The target is the alpha-beta domain-containing protein uL6 of the eukaryotic large ribosomal subunit: MKYIHSQELLEIPEGVKVAIKSRVVTVEGPRGKLVKDLSHLAVNFTVPKKNTISIEIHHGVRKNVATLRTVRTIINNLIIGVTKGFKYKMRYVYAHFPINVNVSKSAETDLFEVEIRNFVGEKLVRRVVMQPGVEVDVSTAQKDELVLSGNDLQNVSQSAADIQQICRVRNKDIRKFLDGLYVSEKGNIVQDE

The starting design is a 63-residue minibinder: GPRILSEIYTTEELLEIIQQLIEEAGDDDGDDDDAEEIFDLVAFLLDILANDDDDEILVLFNQ

Backbone model:
Amino acid sequence: MKYIHSQELLEIPEGVKVAIKSRVVTVEGPRGKLVKDLSHLAVNFTVPKKNTISIEIHHGVRKNVATLRTVRTIINNLIIGVTKGFKYKMRYVYAHFPINVNVSKSAETDLFEVEIRNFVGEKLVRRVVMQPGVEVDVSTAQKDELVLSGNDLQNVSQSAADIQQICRVRNKDIRKFLDGLYVSEKGNIVQDE
Amino acid sequence: GPRILSEIYTTEELLEIIQQLIEEAGDDDGDDDDAEEIFDLVAFLLDILANDDDDEILVLFNQ
């Protein structure tokens, strides 16, 4: 298969500031500022025309089109994060024992914490610490629903995954136990008007 | 008017742009909203420049 030199283009919307210094990307918008270090990836950035970033493979490195698309997606998600934010909804699933979920914020760490009780009838209390910048609320509009929100997609997604993973039945065949919390919707904090 | 940055700049070029923005804010004493936008942009640029003198820095801003 031949190597193909290619690029990925990304347009910057109005009201967003982007700076790239030594493959460290800083993005600022109405919701705040995000910083992402991409220095482990062999890519270069140029400005071929106004308000457009070109992402290109670092000269002399083996070409990988998937890397270009990944970098474009990462930066685009930073832009979405600082403009609209990310919101994940999770639903409680249980056969017999209703899952009890409590949310708190630690004064020491300033991080949100999720406490899960009565999972499959167990007395064990399961606790998950959210990633930085991730807020959590128990839904009032929908029964058995937990809402995670934040500007950093990686942190929101990881926090949701941590909640799903802690609800595994220990040392048992997980195909027989479907109880847990699962992501039911992925969206944005700010809706279009 | 709208402020547009859409280039790769040297540190020296960005410092010069920052100086021009500060002077513009000082001359525009009748429009507090424009001055605040200028100071917000200056704060953003100064934060980017905090560590290194000679790096090339890509900056895009479309108001």

The site spans the target's strands and loops from Ile12 to Ser22 and Phe45 to Ile53, plus Thr26, Glu28 and Lys33. The binder's second strand pairs with the target backbone at Val18 and Ile20, while its second helix lies across the neighbouring sheet face. All structures and outcomes here are computed, and none comes from an assay. Each round mutates the best design so far, called the parent sequence.

## Round 1: position 40

D40S makes the modelled interaction stronger and is kept. Asp40, on the binder's second helix, only grazes target Lys17, whereas serine hydrogen-bonds to it. The small hydroxyl group apparently suits this spot better than a carboxylate.

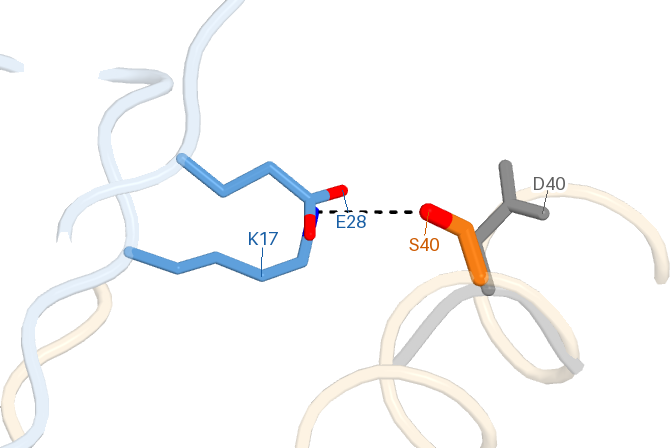
D40S near target Lys17 and Glu28, with the old side chain gray, the new one orange and target residues blue. Throughout, dashed lines are the polar contacts of just the one model drawn; some don't hold up in repeat predictions, and the text doesn't count them.

## Round 2: positions 44 and 47

F44E with D47E is predicted to be severely damaging, and both are dropped. In the parent sequence, Phe44 covers target Lys17, Val18, Ala19, Thr26 and Glu28, and Asp47 forms a salt bridge with target Lys33. The variant has no reliable placement. Swapping a ring for a negative charge beside Glu28 is the likelier cause, though the mutations are not separated.

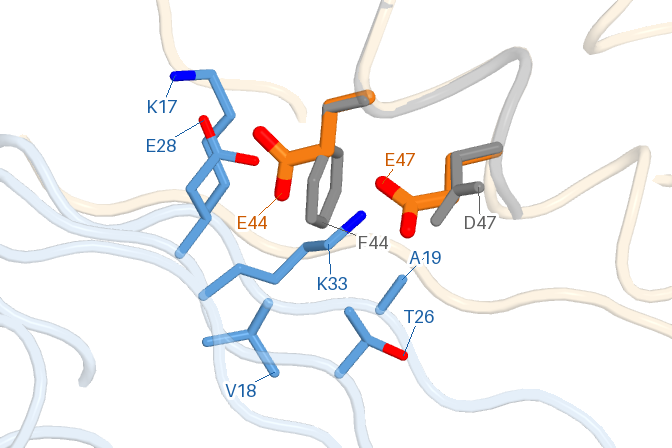
F44E and D47E laid onto the earlier pose, with target Lys17, Ala19, Thr26, Glu28 and Lys33.

## Round 3: positions 48, 52, 56 and 61

With I48V, D52N, E56R and F61I, the modelled interaction gets weaker, so the parent sequence stays. Binder Ile48 rests on target Ala19 and Thr26, and Phe61 on Gly15 and Lys17; the two loop positions make little contact. The variant's pose is uncertain, and no single mutation can be blamed.

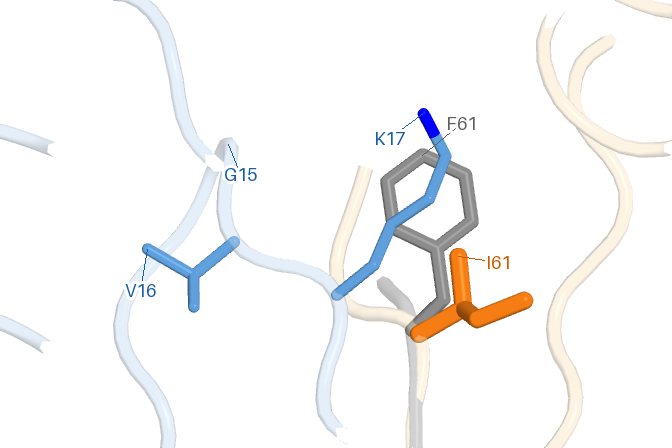
F61I beside target Gly15, Val16 and Lys17.

## Round 4: positions 48, 52 and 61

I48Y, D52Q and F61D weaken the modelled interaction sharply and are discarded. No dependable pose emerges. Tyrosine may crowd target Ala19 and Thr26, and aspartate offers no nonpolar surface to replace the ring lying on target Gly15 and Lys17.

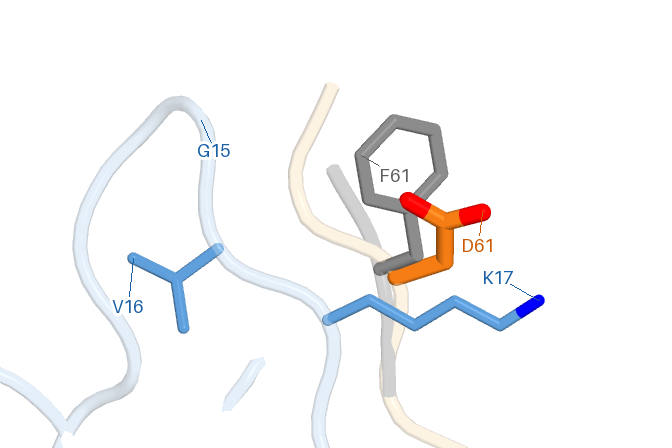
F61D beside target Gly15, Val16 and Lys17.

## Round 5: positions 40, 44, 60 and 61

Heavy damage is predicted for S40G, F44I, L60V and F61Y, and none is kept. Together they remove the hydroxyl bonded to target Lys17, replace the Phe44 ring, shorten the side chain against target Ile12 and Ile53, and add polarity at 61. With no trustworthy pose, their shares are unknown.

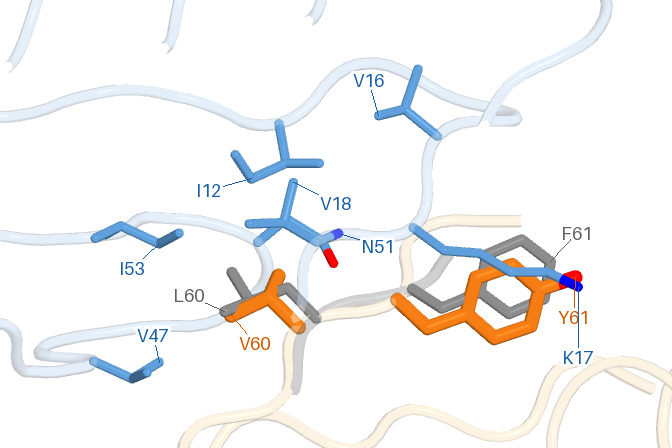
L60V and F61Y among target Ile12, Lys17, Val18 and Ile53.

## Round 6: positions 44, 48 and 63

F44V, I48L and Q63K give a much weaker modelled interaction and are set aside. The binder has no settled placement. Valine probably cannot span the patch under Phe44, but the packing residue at 48 also changes, as does Gln63, which hydrogen-bonds to the backbone of target Gly15.

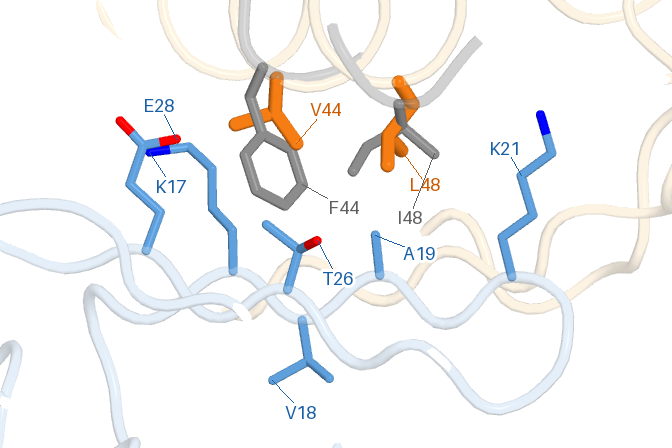
F44V and I48L over target Lys17, Ala19, Lys21, Thr26 and Glu28.

## Round 7: positions 4 and 60

I4S with L60I is predicted to be advantageous, and both join the parent sequence. Ile60 keeps the backbone pairing with target Val18 and the packing on Ile12, Asn51 and Ile53, trading Thr52 for Val47. Binder Asn62 gains contacts along target Ile12 to Glu14, while Ser4 merely brushes target Lys50. Isoleucine suits strands and may fit this hydrophobic spot better, although neither mutation is tested alone.

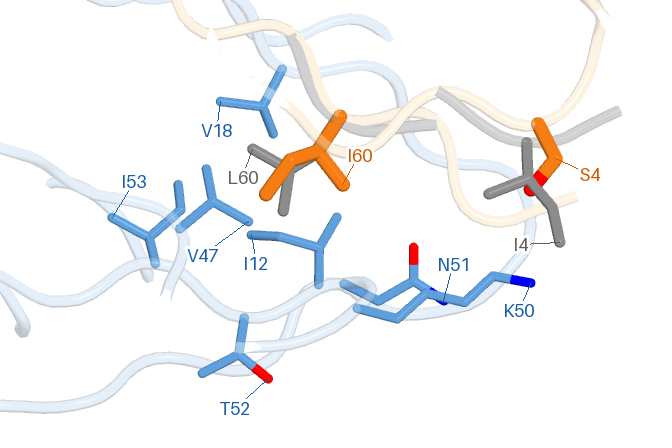
L60I and I4S with target Ile12, Val47, Lys50, Asn51 and Ile53.

## Round 8: positions 44, 53, 58 and 61

The modelled interaction gets far weaker with F44V, D53K, L58I and F61Y, which are dropped. In the parent sequence, Leu58 sits among target Ile20, Phe45, Thr46, Val47 and Ile53; the variant cannot be placed reliably. Loss of the Phe44 ring is a recurring suspect, but remains entangled with other mutations.

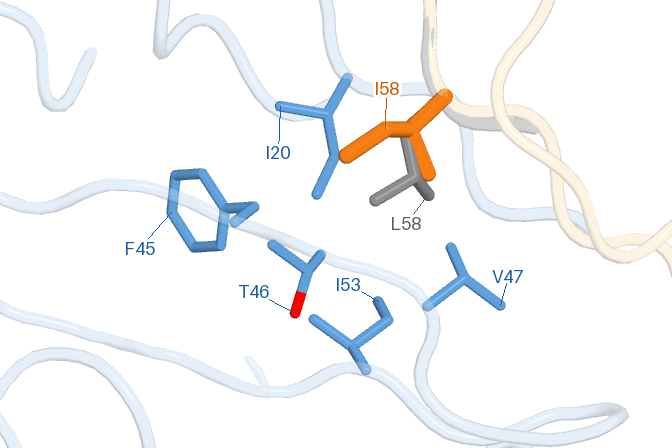
L58I among target Ile20, Phe45, Thr46, Val47 and Ile53.

## Round 9: positions 7, 15, 51 and 62

E7K, L15E, N51D and N62A strengthen the modelled interaction and are all retained. Ala62 keeps the backbone bond to target Gly15 and packs on target Asn51, but loses asparagine's other contacts. Binder Lys7 and Asp51 only skim the target, and Glu15 has no lasting contact. These changes do not explain the gain.

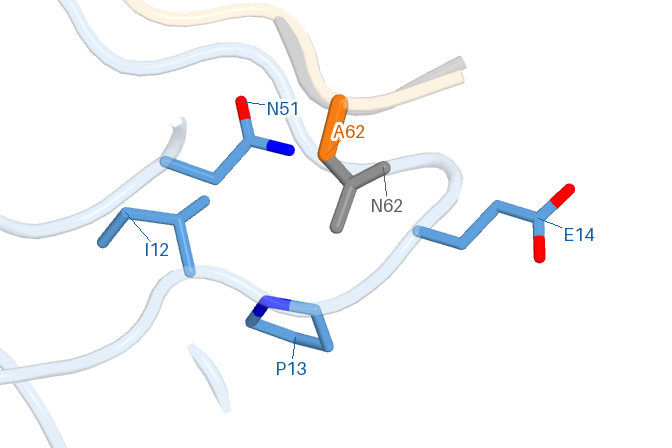
N62A near target Ile12, Pro13, Glu14 and Asn51.

## Round 10: positions 7 and 58

K7L with L58V is predicted to be very damaging, and the parent sequence stands. Position 7 grazes target Val47 either way. Val58, however, loses the backbone pairing with target Ile20 and nearly all of leucine's packing, and binder Phe44 slips off target Thr26. Valine seems too short to anchor the strand in this pocket.

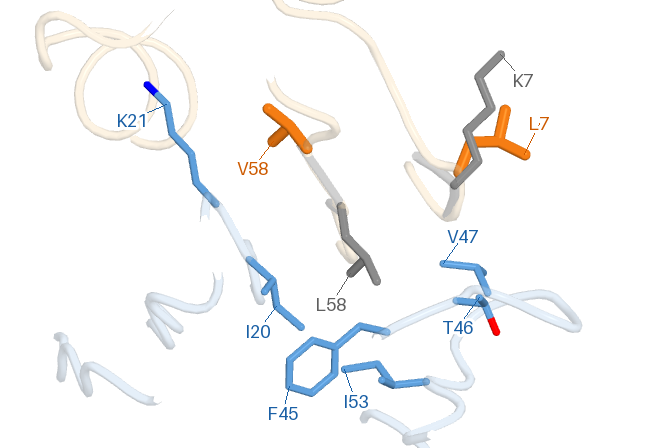
L58V and K7L with target Ile20, Phe45, Val47 and Ile53.

## Round 11: position 44

F44N alone makes the modelled interaction far weaker and is not kept. No credible pose remains, and this time the loss belongs to one position. A small polar amide presumably cannot replace a broad ring over target Ala19, Thr26 and the nonpolar stem of Lys17.

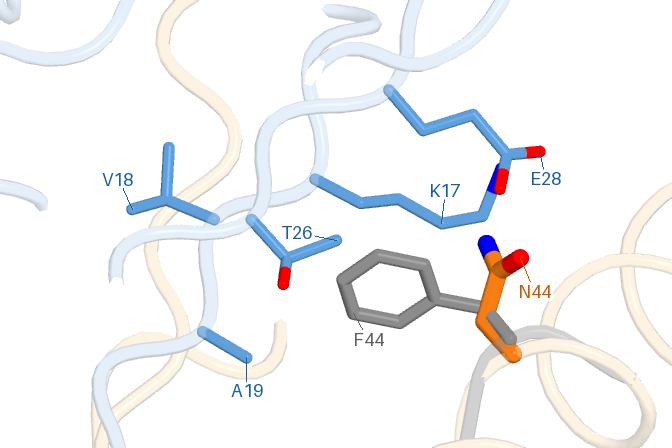
F44N laid onto the earlier pose, over target Lys17, Val18, Ala19, Thr26 and Glu28.

## Round 12: positions 44, 58 and 59

For F44M, L58I and V59L, the prediction is severe damage, so they are discarded. The pose is again unresolved. Methionine is hydrophobic but flexible and may not reproduce the flat face of Phe44. The strand mutations, at the pocket residue 58 and the lightly engaged 59, could also contribute.

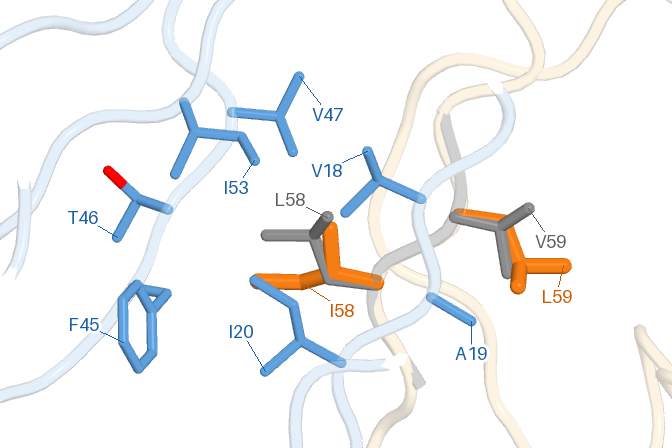
L58I and V59L near target Val18, Ala19, Ile20, Phe45 and Val47.

## Round 13: positions 48 and 49

I48F with L49R yields a weaker modelled interaction, and neither is retained. Phe48 still lies on target Ala19 and Thr26 but lacks the backbone hydrogen bond to Lys21. Arg49 loses a faint contact with that lysine, and binder Phe61 leaves target Gly15. The extra bulk, or a positive charge near Lys21, may disturb the fit.

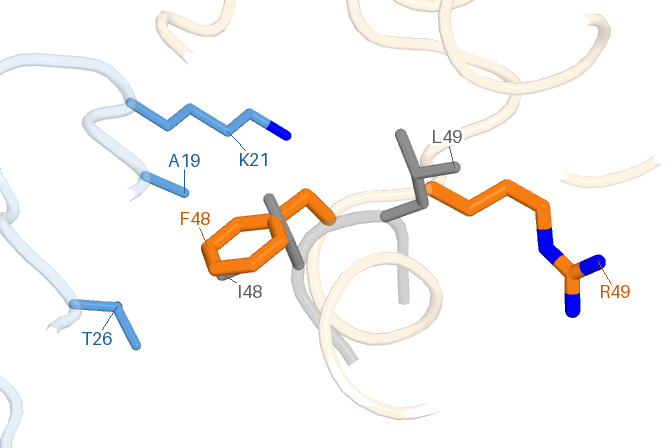
I48F and L49R beside target Ala19, Lys21 and Thr26.

## Round 14: positions 8 and 58

I8A and L58H are predicted to do major damage and are dropped. His58 abandons the hydrophobic pocket for target Lys21, and the pose shifts, with binder Val59 taking over the backbone pairing to target Ile20. Binder Asp55 and Ile57 lose their holds on target Ser22 and Lys21. A polar ring probably suits the pocket poorly, though Ala8 also gives up light contacts with target Phe45 and Thr46.

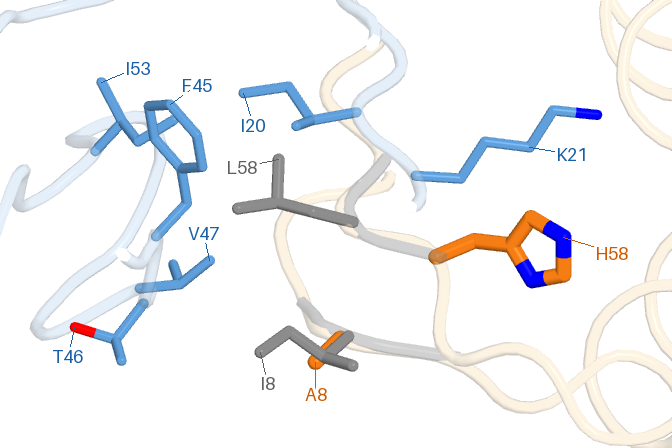
L58H and I8A with target Ile20, Lys21, Phe45 and Val47.

## Round 15: positions 44 and 61

Under F44L and F61Y the modelled interaction weakens, leaving the parent sequence unchanged. Leu44 reaches only target Lys17, giving up Val18, Ala19, Thr26 and Glu28, and binder Ile48 also loses Thr26. Tyr61 keeps target Gly15 and Lys17 but not Val16. The shrunken footprint at 44 looks like the main cost.

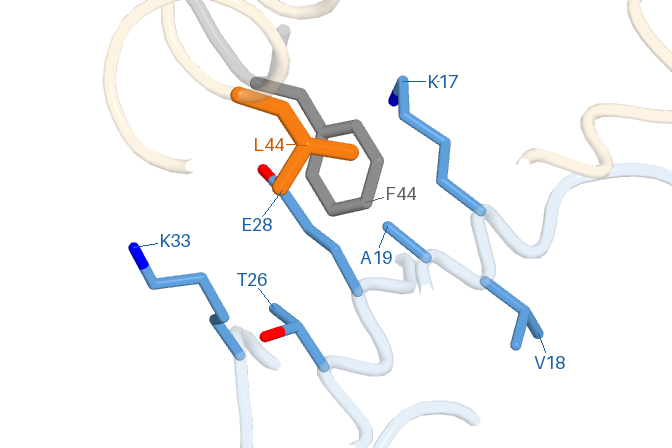
F44L over target Lys17, Val18, Ala19, Thr26 and Glu28.

## Round 16: positions 50 and 56

A50K and E56P are predicted to be advantageous and enter the parent sequence. Binder Lys50 makes no stable contact, and Pro56 only brushes target Ile20 and Lys21, but neighbouring Asp55 now packs on Lys21. Proline may stiffen the loop leading into the strand, though its effect is not isolated.

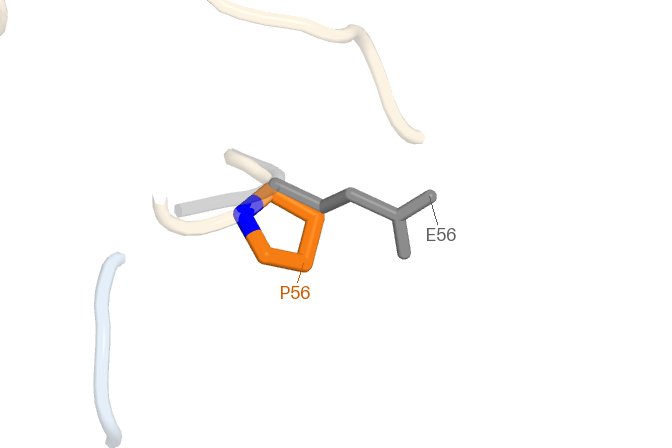
E56P, with no target residue close enough to be drawn.

## Round 17: positions 32, 46 and 53

The modelled interaction gets stronger with D32P, L46R and D53S, and all are carried forward. Binder Asp53 gives up its salt bridge to target Lys21, but Ser53 bonds to that lysine through its backbone and binder Asp51 takes over the bridge. Pro32 and Arg46 lie off the interface. The rearranged loop may be responsible, but the credit cannot be divided.

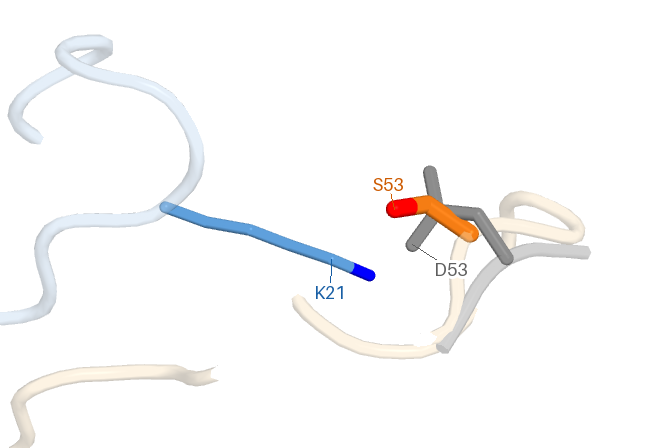
D53S beside target Lys21.

## Round 18: positions 4, 48, 57 and 58

S4T, I48V, I57V and L58I are predicted to be tolerated, with essentially no change, and are not adopted. Thr4 still grazes target Lys50, Val48 still covers Ala19 and Thr26, and Val57 still meets Lys21. Ile58 keeps the backbone pairing and target Phe45, Thr46 and Val47, while losing packing on Ile20 and Ile53. This suggests that I48V and L58I were not the main problem in earlier rounds.

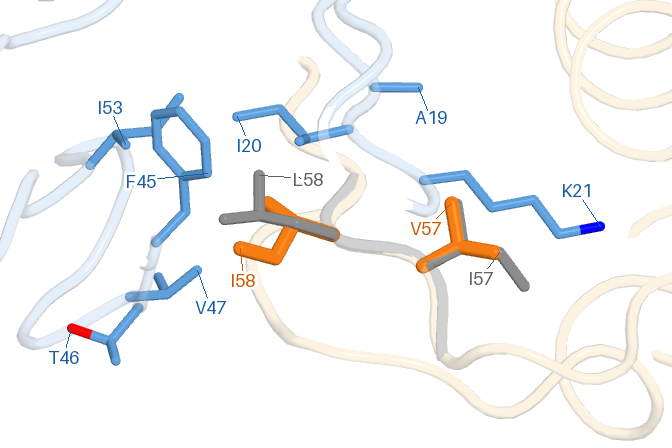
L58I and I57V with target Ile20, Lys21, Phe45, Val47 and Ile53.

## What the target wants

The best design comes from round 17, with a confidently modelled interface and far stronger predicted binding than the start: GPRSLSKIYTTEELEEIIQQLIEEAGDDDGDPDDAEEIFSLVAFLRDILKDDSDDPILVIFAQ

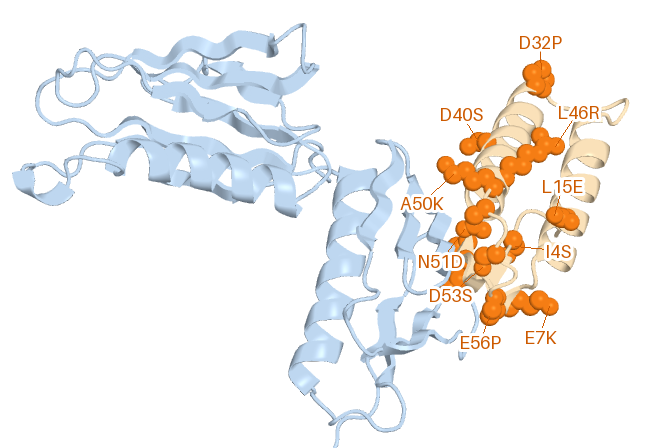
The final complex, with the target pale blue, the binder pale orange and side chains that differ from the start as orange spheres.

The predictions favor a binder strand paired with the target backbone at Gly15, Val18 and Ile20. It needs aliphatic anchors: leucine or isoleucine at 58, against target Phe45 and Val47, and preferably isoleucine at 60, against target Ile12 and Ile53. Valine and histidine at 58 look like poor choices. Phe61 is worth keeping, though it is never changed alone.

On the binder's helix, the predictions favor phenylalanine at 44, since every variant replacing it fares worse, even with another hydrophobic residue. Position 48 suits isoleucine or valine, and aromatics there appear only in designs predicted to be weaker.

Around this core, the target's lysines take polar partners from the binder: Ser40 for Lys17, Asp47 for Lys33, and the loop carrying Asp51 and Ser53 for Lys21. The predictions favor refining these edges while avoiding small or polar side chains at 44 and 58.